# A nanobody against a Streptomyces activator domain

The starting design is a nanobody lying across a helical surface and neighbouring loops of its target, a bacterial transcriptional activator domain-containing protein from Streptomyces. All structures and binding outcomes here are computed predictions, not measurements.

Target: MRGRPFSGADLTWAAARIQEMLVRITDVAHTLATWHRTAPRPDLTAARRVVTRGLDIDDSAEILYQDWMLIENQAGNRAGVSAAYETLRTVNQRLEIGMEGETEKVFDTIMSRTAS

Starting nanobody: QVQLAETGGGLVQPGGARTLSCAASESNVILLLMGWYRQAPGKPRELVAEIALDGDTNYGDSLKGRFTISRDNAANTVNLQMNNLAPEDTALYYCNAYRVSGGIVYQYWGQGTQVTVSS

Computed backbone of the complex, before any changes:
């Protein structure tokens, strides 16, 4: 990767604009994915697409991994739940941060169900 | 690996117009913010214009009304239309862009394209 990490020291308004965009994009993706998943006739393909697009923009947006796990669980895809969780774990390890409590709660709730 | 390539520079007469273009080497990456900066000899680099992924724009204070930025998200290109050029617009114009990967914001710069407004 040939880009340079952006500290924002000399371009503080760019840093603020980027953060505002990331928050807004994540909020929209989460809202739409939730709507598609919880609608009277759920559209899990659309929900998954929205999460994927949000993660293409910000692959560290932890709430979108929670959405991804919920979508895959509702689709009966336990391997997909594990893949989403492990993808986030890898990102957080690189950032030297821990998983959020809500993420662990979502994962534990899904995986505590006895299914084979 | 994003590389930015500027085109469209050159010599222009006062009052003239010119369009600068910048293309990213990879069209499959998402660039949150793309923009143009310029630097004249002996002066600090300054913002000309920037455009966000959603089309929102910001212009340098002295450049309002004469310059227009636009982008093509599918092609990862950004264009700067410059009108009514004056000698004070003579500078090296740089494209820049920002993306997020692994939770880190990365910044990219082009090599620059020279615009010279002859007196």
């Amino acid at each position: 990767m040939r880009g340079r990490p952006f500290s924002g020291a000399d371009l503080t308004w760019a840093a603020a604009r980027i953060q505002e965009m990331l928050v807004r994009i994540t909020d929209v993706a989460h809202t739409l994915a939730t709507w598609h998943r919880t609608a009277p006739r759920p559209d899990l393909t659309a929900a998954r697409r929205v999460v994927t697009r949000g993660l293409d923009i910000d692959d560290s947006a932890e709430i979108l991994y929670q959405d991804w796990m919920l979508i895959e669980n509702q689709a009966g895809n336990r391997a997909g739940v594990s893949a989403a969780y492990e993808t986030l774990r890898t990102v957080n390890q690189r950032l030297e941060i821990g998983m959020e409590g809500e993420t662990e709660k979502v994962f534990d709730t899904i995986m505590s169900r006895t299914a084979s | 690996q994003v590389q930015l390539a500027e085109t469209g520079g050159g010599l222009v007469q006062p009052g003239g117009a010119r369009t600068l273009s910048c293309a990213a080497s990879e069209s499959n990456v998402i660039l949150l913010l793309m923009g143009w900066y310029r630097q004249a000899p002996g002066k600090p680099r300054e913002l000309v214009a920037e455009i966000a992924l959603d089309g929102d724009t910001n212009y340098g204070d002295s450049l309002k009304g004469r310059f227009t930025i636009s982008r093509d998200n599918a092609a990862n290109t950004v264009n700067l239309q410059m009108n009514n050029l004056a000698p004070e617009d003579t500078a090296l114009y740089y494209c820049n862009a920002y993306r997020v990967s692994g939770g880190i914001v990365y910044q990219y710069w082009g090599q620059g394209t020279q615009v010279t407004v002859s007196s």

Numbering runs sequentially along each chain, not by an antibody scheme. The binder's CDR1 and CDR2 loops meet the target's helical face from Trp13 to Arg24, while CDR3 stretches from target Arg2 and Phe6 to Asp59. Every swap is made in the binder, on the parent sequence, meaning the best design so far.

## The helical face and the flanking loops

Problem: Compare Glu50 to Asp (CDR2) plus Arg99 to Phe (CDR3) with the parent sequence. Which binds more tightly?

Solution: The parent sequence is predicted to. Asp50 keeps its contact with target Trp13 and adds a salt bridge to Arg17, while position 99 has no steady partner either way. Binder Tyr106 loses target Gly3, but the contacts do not clearly explain the decline.

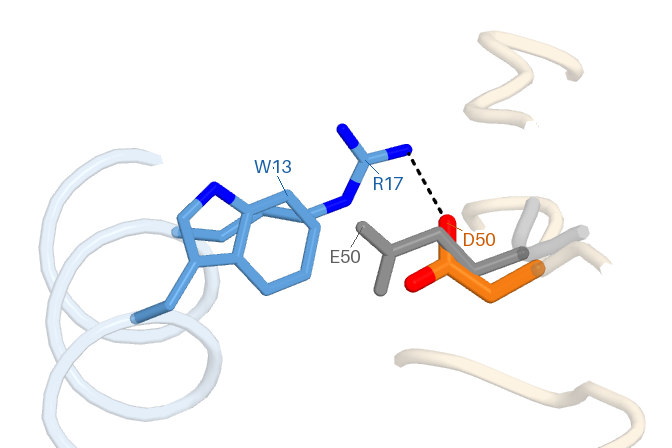
Glu50 to Asp beside target Trp13 and Arg17, with the old side chain gray, the new one orange and target residues blue. Only one of the repeated predictions is pictured each time, with dashes for its possible hydrogen bonds; the discussion ignores those that don't recur across predictions.

Problem: Is the binder worse after Gly103 to Tyr and Gln107 to Trp, both in CDR3?

Solution: Yes, it is predicted to be far worse, with no reliable pose. Gly103 lay close to target Asp59, Ser60 and Leu95, where a ring may not fit. Gln107's backbone bonded to target Arg4 and could also have been disturbed.

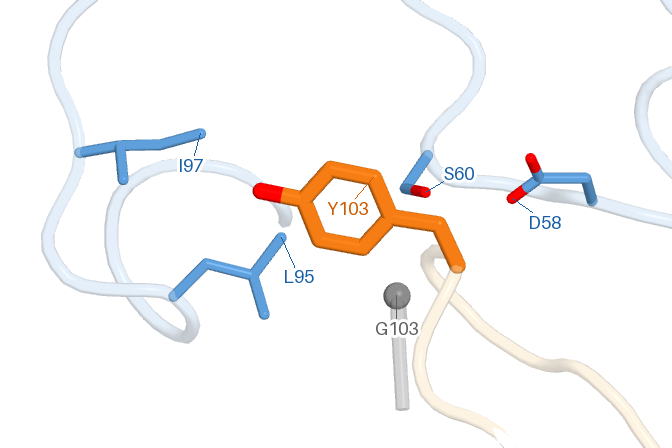
Gly103 to Tyr, laid onto the parent's pose, near target Asp58, Ser60 and Leu95.

Problem: What happens with Leu32 to Met (CDR1), Tyr106 to Phe and Tyr108 to Leu (CDR3)?

Solution: Predicted binding weakens. Met32 reaches beyond target Leu22 to Ile18 and Ile25, but both tyrosines' contacts along target Arg2 to Pro5 disappear. So does binder Gly102's hydrogen bond to target Asp59, and these losses may outweigh the gain.

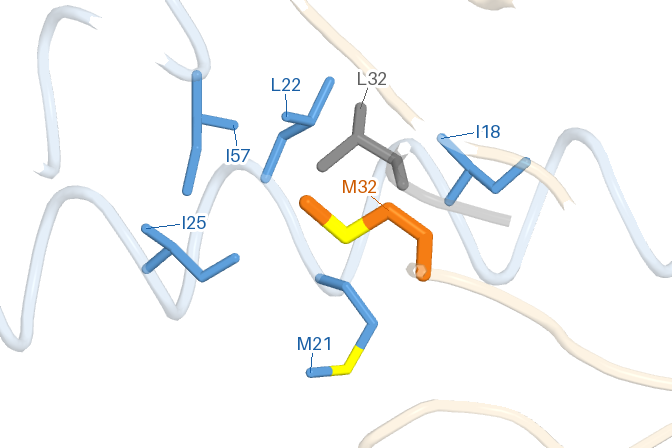
Leu32 to Met among target Ile18, Leu22 and Ile25.

Problem: Do Leu32 to Phe, Val105 to Phe (CDR3) and Tyr106 to Gln improve binding?

Solution: No, modelled binding is much worse, and the pose is uncertain. Leu32 rested on target Leu22, Val105 on Phe6 and Ile18, and Tyr106 on Gly3 to Pro5. Two added rings may crowd the hydrophobic face.

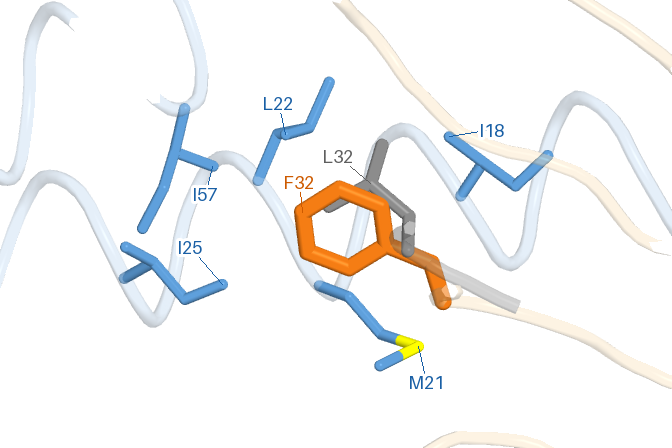
Leu32 to Phe near target Ile18, Met21 and Leu22.

## The CDR3 tip and its surroundings

Problem: With Tyr98 to Gly and Gly102 to Ala in CDR3, is binding tightened or loosened?

Solution: Greatly loosened, in the prediction, and no convincing pose emerges. Tyr98 covered target Phe6, Ala14 and Ile18, so glycine plausibly leaves a hollow. The effect of Ala102, replacing a glycine bonded to target Asp59, cannot be separated out.

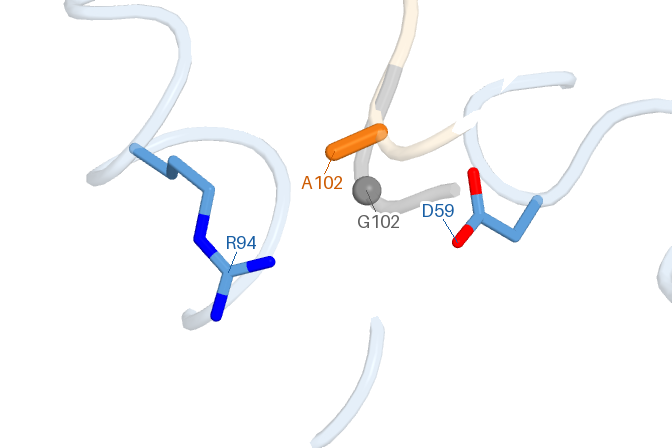
Gly102 to Ala beside target Asp59 and Arg94.

Problem: Which binds more tightly, the parent sequence or a design with Gly102 to Trp and Tyr106 to Val?

Solution: The new design is predicted to, and it becomes the parent sequence. Trp102 keeps the backbone bond to target Asp59 and lays its broad ring against Thr90, Val91 and Arg94, while binder Ile104 gains target Leu95. Val106 gives up the tyrosine's contacts, and backbone bonds to target Arg4 and Phe6 vanish. The new packing probably more than compensates.

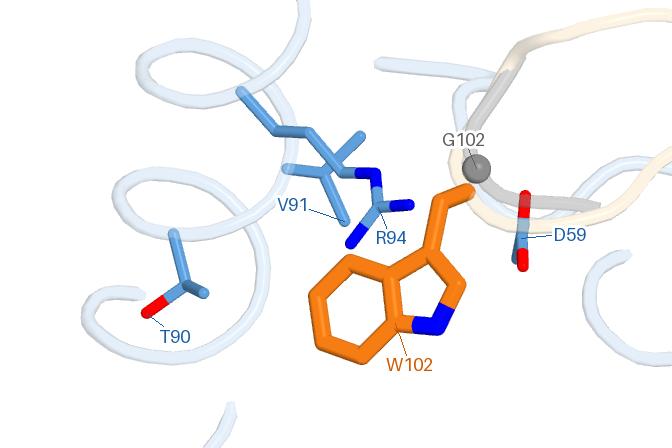
Gly102 to Trp against target Thr90, Val91 and Arg94.

Problem: Is the binder worse after Leu53 to Val and Thr57 to Asp in CDR2, with Trp102 to Leu?

Solution: Yes, far worse by prediction. Leu102 retains target Asp59 and Arg94 but loses Thr90 and Val91, and binder Ile104 leaves target Leu95. The CDR2 swaps alter only glancing contacts, so the missing ring is the likelier cause.

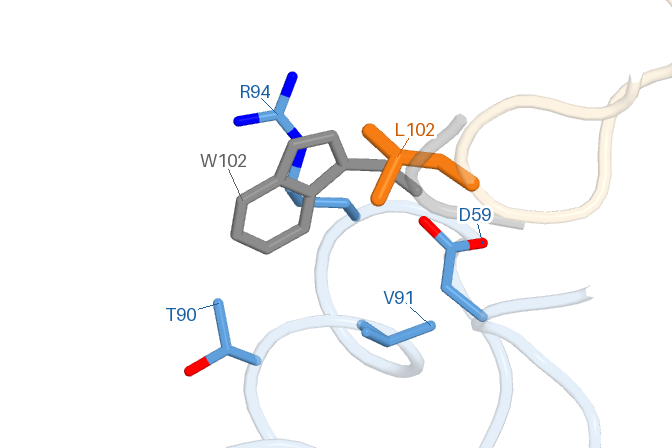
Trp102 to Leu near target Thr90, Val91 and Arg94.

Problem: What follows from Asn58 to Glu (CDR2), Val100 to Arg (CDR3) and Trp102 to Val?

Solution: Computed binding falls sharply, and the pose shifts. Position 58 still meets target Trp13, and Arg100 adds a salt bridge to target Asp58 and a hydrogen bond to Ser60. Yet Val102 loses target Thr90 and Val91, again suggesting that a smaller side chain cannot replace the ring.

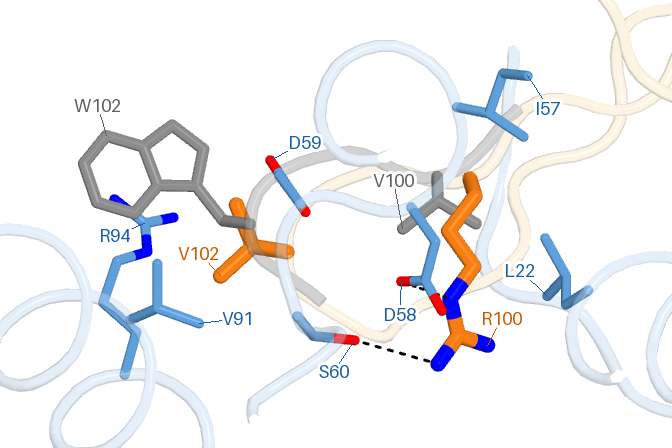
Val100 to Arg and Trp102 to Val near target Asp58, Ser60 and Arg94.

Problem: Do Val100 to Leu, Ser101 to Arg and Gly103 to Leu, all in CDR3, improve binding?

Solution: No, predicted binding is much worse, with no dependable pose. Val100 touched target Leu22 and Asp58, and Ser101 grazed Asp59. Gly103's backbone now bonds to target Asp59 in the parent sequence, perhaps through a turn that only glycine makes easily.

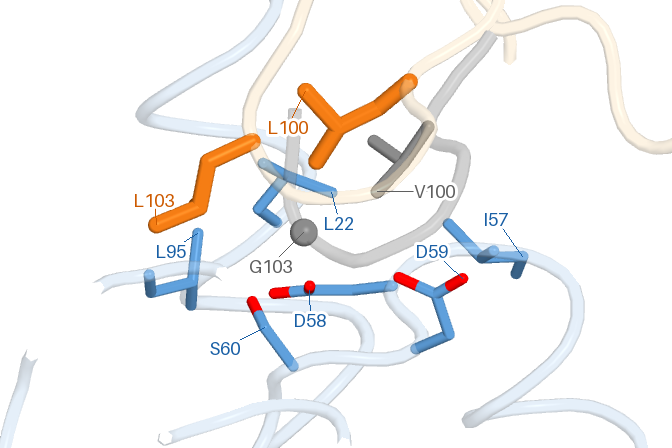
Val100 to Leu and Gly103 to Leu near target Leu22, Asp58 and Asp59.

Problem: With Asp56 to Glu (CDR2) and Val100 to Ile, is binding tightened or loosened?

Solution: Neither, the prediction suggests, so the parent sequence stays. Glu56 preserves the salt bridge to target Arg17 and also packs against it. Ile100 meets target Leu22 and Asp58 just as valine did.

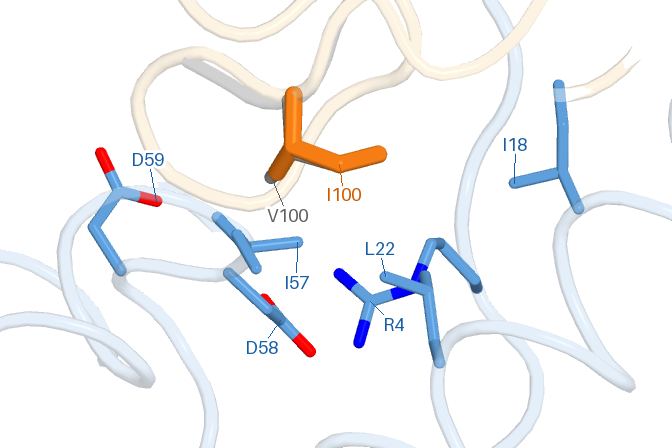
Val100 to Ile beside target Leu22 and Asp58.

## Around the target's Ile18 and Met21

Problem: Compare Leu33 to Ile (CDR1), Asp56 to Glu and Ile104 to Thr (CDR3) with the parent sequence. Which binds more tightly?

Solution: The new design wins in the prediction, and all three swaps carry forward. Ile33 keeps target Ile18 and trades Ala14 for Trp13 and Arg17. Binder Leu32 gains target Ile18 and Met21, and binder Asp54 also gains Met21. Glu56 lies against target Arg17 without the salt bridge, and Thr104 only brushes target Leu95. A closer fit on the helix may explain the gain.

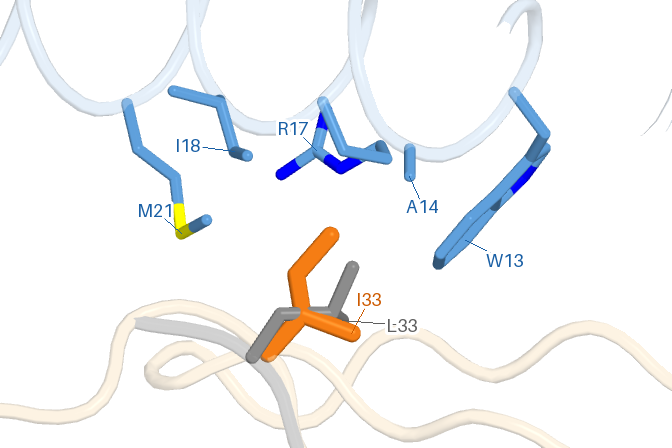
Leu33 to Ile against target Trp13, Arg17 and Ile18.

Problem: Is the binder worse after Leu32 to Thr, Thr57 to Ser and Gly103 to Ser?

Solution: Yes, it is modelled as much worse and finds no clear pose. Thr57 only skimmed target Trp13. The likelier costs are Leu32's hydrophobic cover of target Ile18, Met21 and Leu22, and the glycine turn at Asp59.

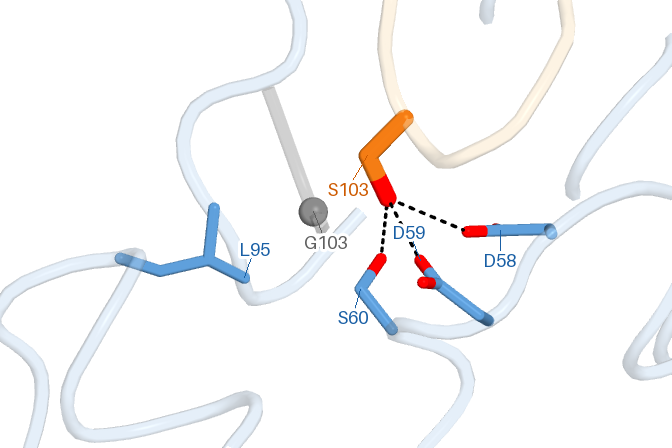
Gly103 to Ser near target Asp59, Ser60 and Leu95.

Problem: What happens with Ile30 to Thr (CDR1), Tyr98 to Leu and Ser101 to Lys?

Solution: Predicted binding improves, making this the parent sequence. Thr30 still meets target Ile57, Leu98 keeps Ile18 but drops Phe6 and Ala14, and Lys101 remains at the edge of Asp59. Binder Leu53 gains target Met21, while binder Val100 loses Leu22. These contacts do not explain the improvement.

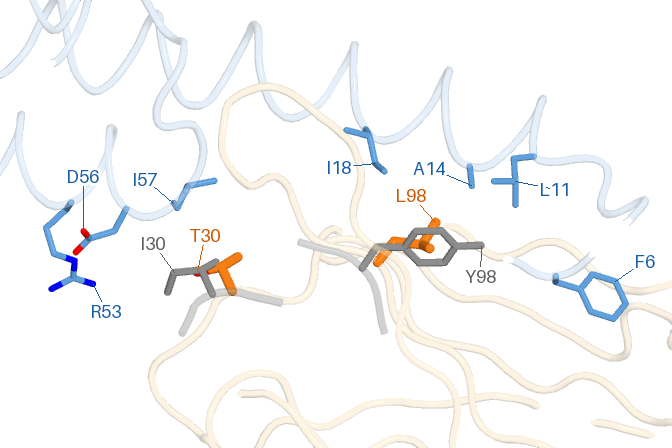
Tyr98 to Leu and Ile30 to Thr near target Phe6, Ile18 and Ile57.

## CDR2 and the neighbouring loops

Problem: Do Asp54 to Trp and Thr57 to Ile, both in CDR2, improve binding?

Solution: No, computed binding is far worse, and the pose is unresolved. Asp54 touched target Met21 and formed salt bridges with Arg17 and Arg24, which tryptophan cannot make. Thr57 had only slight contact, but its replacement may contribute.

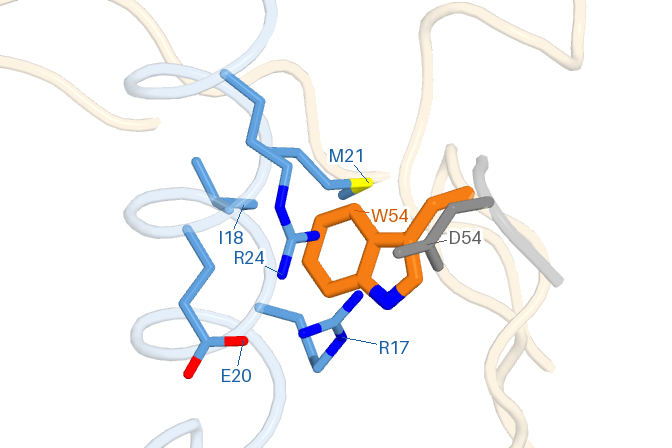
Asp54 to Trp, laid onto the parent's pose, near target Arg17, Met21 and Arg24.

Problem: With Asp54 to Ile, Leu98 to Arg and Arg99 to Tyr, is binding tightened or loosened?

Solution: Much loosened, according to the model. Ile54 keeps target Met21 but loses the salt bridges, though binder Glu56 now pairs with Arg17. Arg98 puts a charge against hydrophobic target Ile18, a plausible penalty. Tyr99 loses a faint contact with target Asp56.

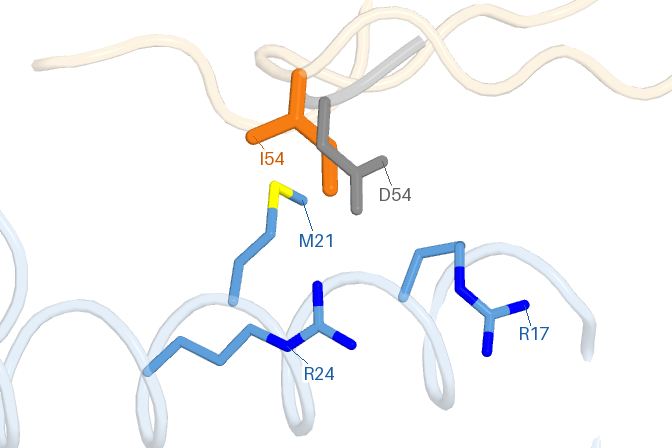
Asp54 to Ile beside target Arg17, Met21 and Arg24.

Problem: Which binds more tightly, the parent sequence or a design with Glu56 to Pro, Val100 to Ile and Lys101 to Ile?

Solution: They are predicted to be equivalent, so nothing carries forward. Pro56 adds target Trp13 to Arg17, Ile100 adds Leu22 to Asp58, and position 101 still only grazes Asp59. Binder Leu53 loses target Met21, perhaps offsetting the gains.

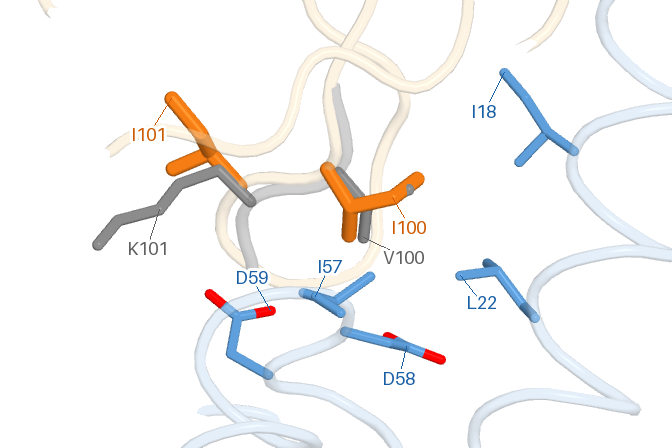
Val100 to Ile and Lys101 to Ile near target Leu22, Asp58 and Asp59.

Problem: Is the binder worse after Leu32 to Thr and Ile33 to Val?

Solution: Yes, far worse in the prediction. Thr32 loses target Leu22 and scarcely reaches Ile18 and Met21. Val33 keeps target Ala14 and Ile18 but loses Trp13. Shortening both side chains probably leaves the hydrophobic face underpacked.

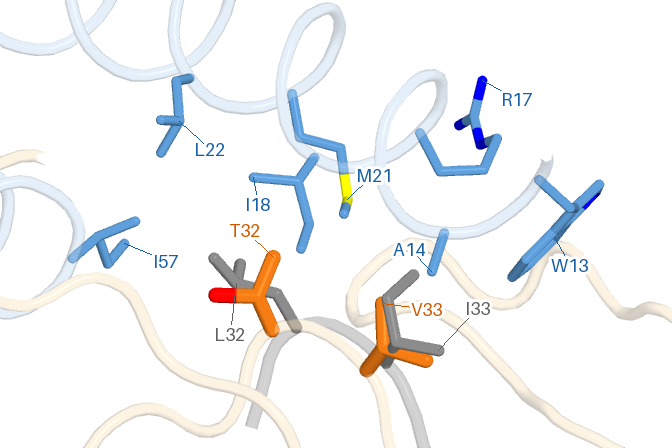
Ile33 to Val and Leu32 to Thr near target Trp13, Ile18 and Met21.

Problem: What comes of Asp54 to Tyr, Glu56 to Pro and Gln107 to Ala?

Solution: Predicted binding is roughly unchanged, and the parent sequence stands. Tyr54 keeps target Met21 without the salt bridges, Pro56 moves from Arg17 to Trp13, and Ala107 gives up a slight touch on Leu11. The bridges thus seem dispensable here, so their loss alone may not explain the earlier declines.

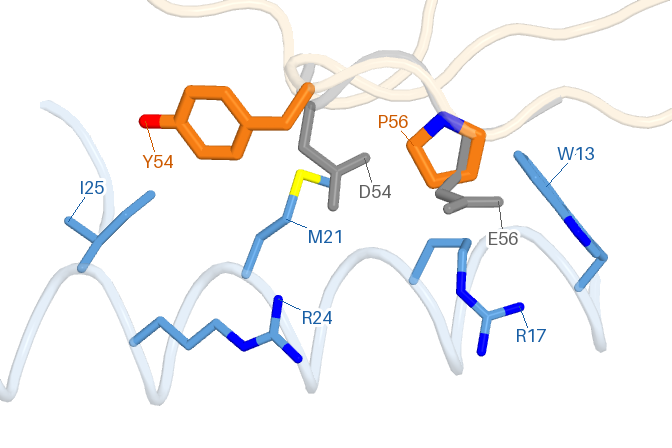
Asp54 to Tyr and Glu56 to Pro near target Trp13, Arg17 and Met21.

Problem: Do Leu32 to Arg, Arg99 to His and Gly103 to Phe improve binding?

Solution: No, expected binding drops steeply, with no trustworthy pose. Arg99 only skimmed target Asp56. More likely, Arg32 brings charge to target Ile18, Met21 and Leu22, or Phe103 disrupts the turn at Asp59.

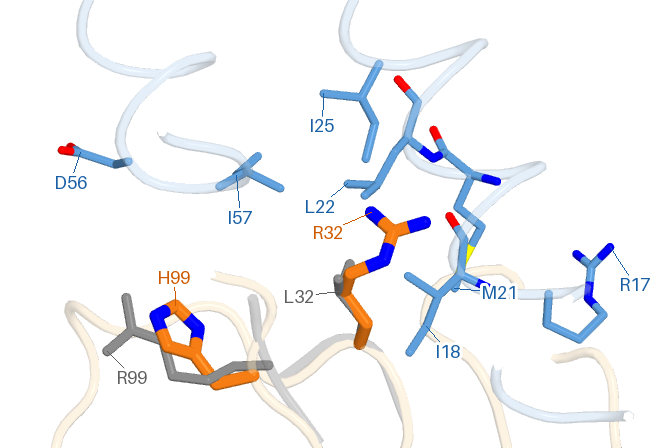
Leu32 to Arg and Arg99 to His, laid onto the parent's pose, near target Ile18, Leu22 and Asp56.

## What this target wants

The best design carries Thr30, Ile33, Glu56, Leu98, Lys101, Trp102, Thr104 and Val106. It is predicted to bind far better than the start, with a confidently modelled interface.

Final nanobody: QVQLAETGGGLVQPGGARTLSCAASESNVTLLIMGWYRQAPGKPRELVAEIALDGETNYGDSLKGRFTISRDNAANTVNLQMNNLAPEDTALYYCNALRVKWGTVVQYWGQGTQVTVSS

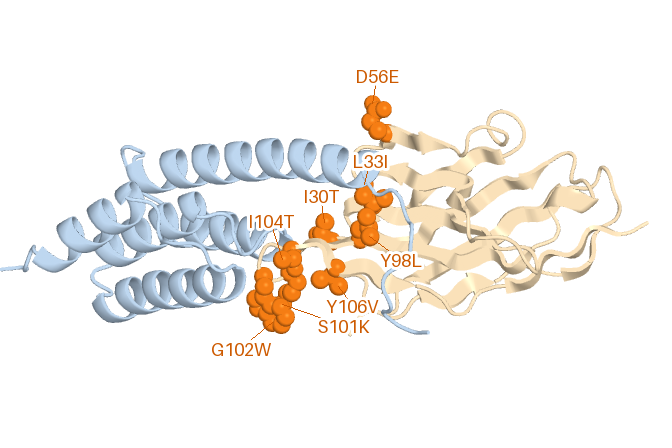
The final complex, with the target pale blue, the binder pale orange and side chains that differ from the start as orange spheres.

The predictions favor aliphatic packing on target Ile18, Met21 and Leu22, supplied by binder Leu32, Ile33, Leu98 and Val105. At the CDR3 tip they favor a broad ring, Trp102, against target Arg94, followed by Gly103, with both backbones bonding to target Asp59. Binder Asp54 suits target Arg17 and Arg24, although one design with tyrosine there holds level. Binder positions 56 and 101 appear tolerant, and 100 accepts valine or isoleucine.

The predictions argue against replacing Gly103, shrinking Trp102, putting short polar or charged side chains at 32, or placing glycine or arginine at 98. An added salt bridge is no guarantee of better predicted binding. Because swaps always came in groups, each preference remains an inference.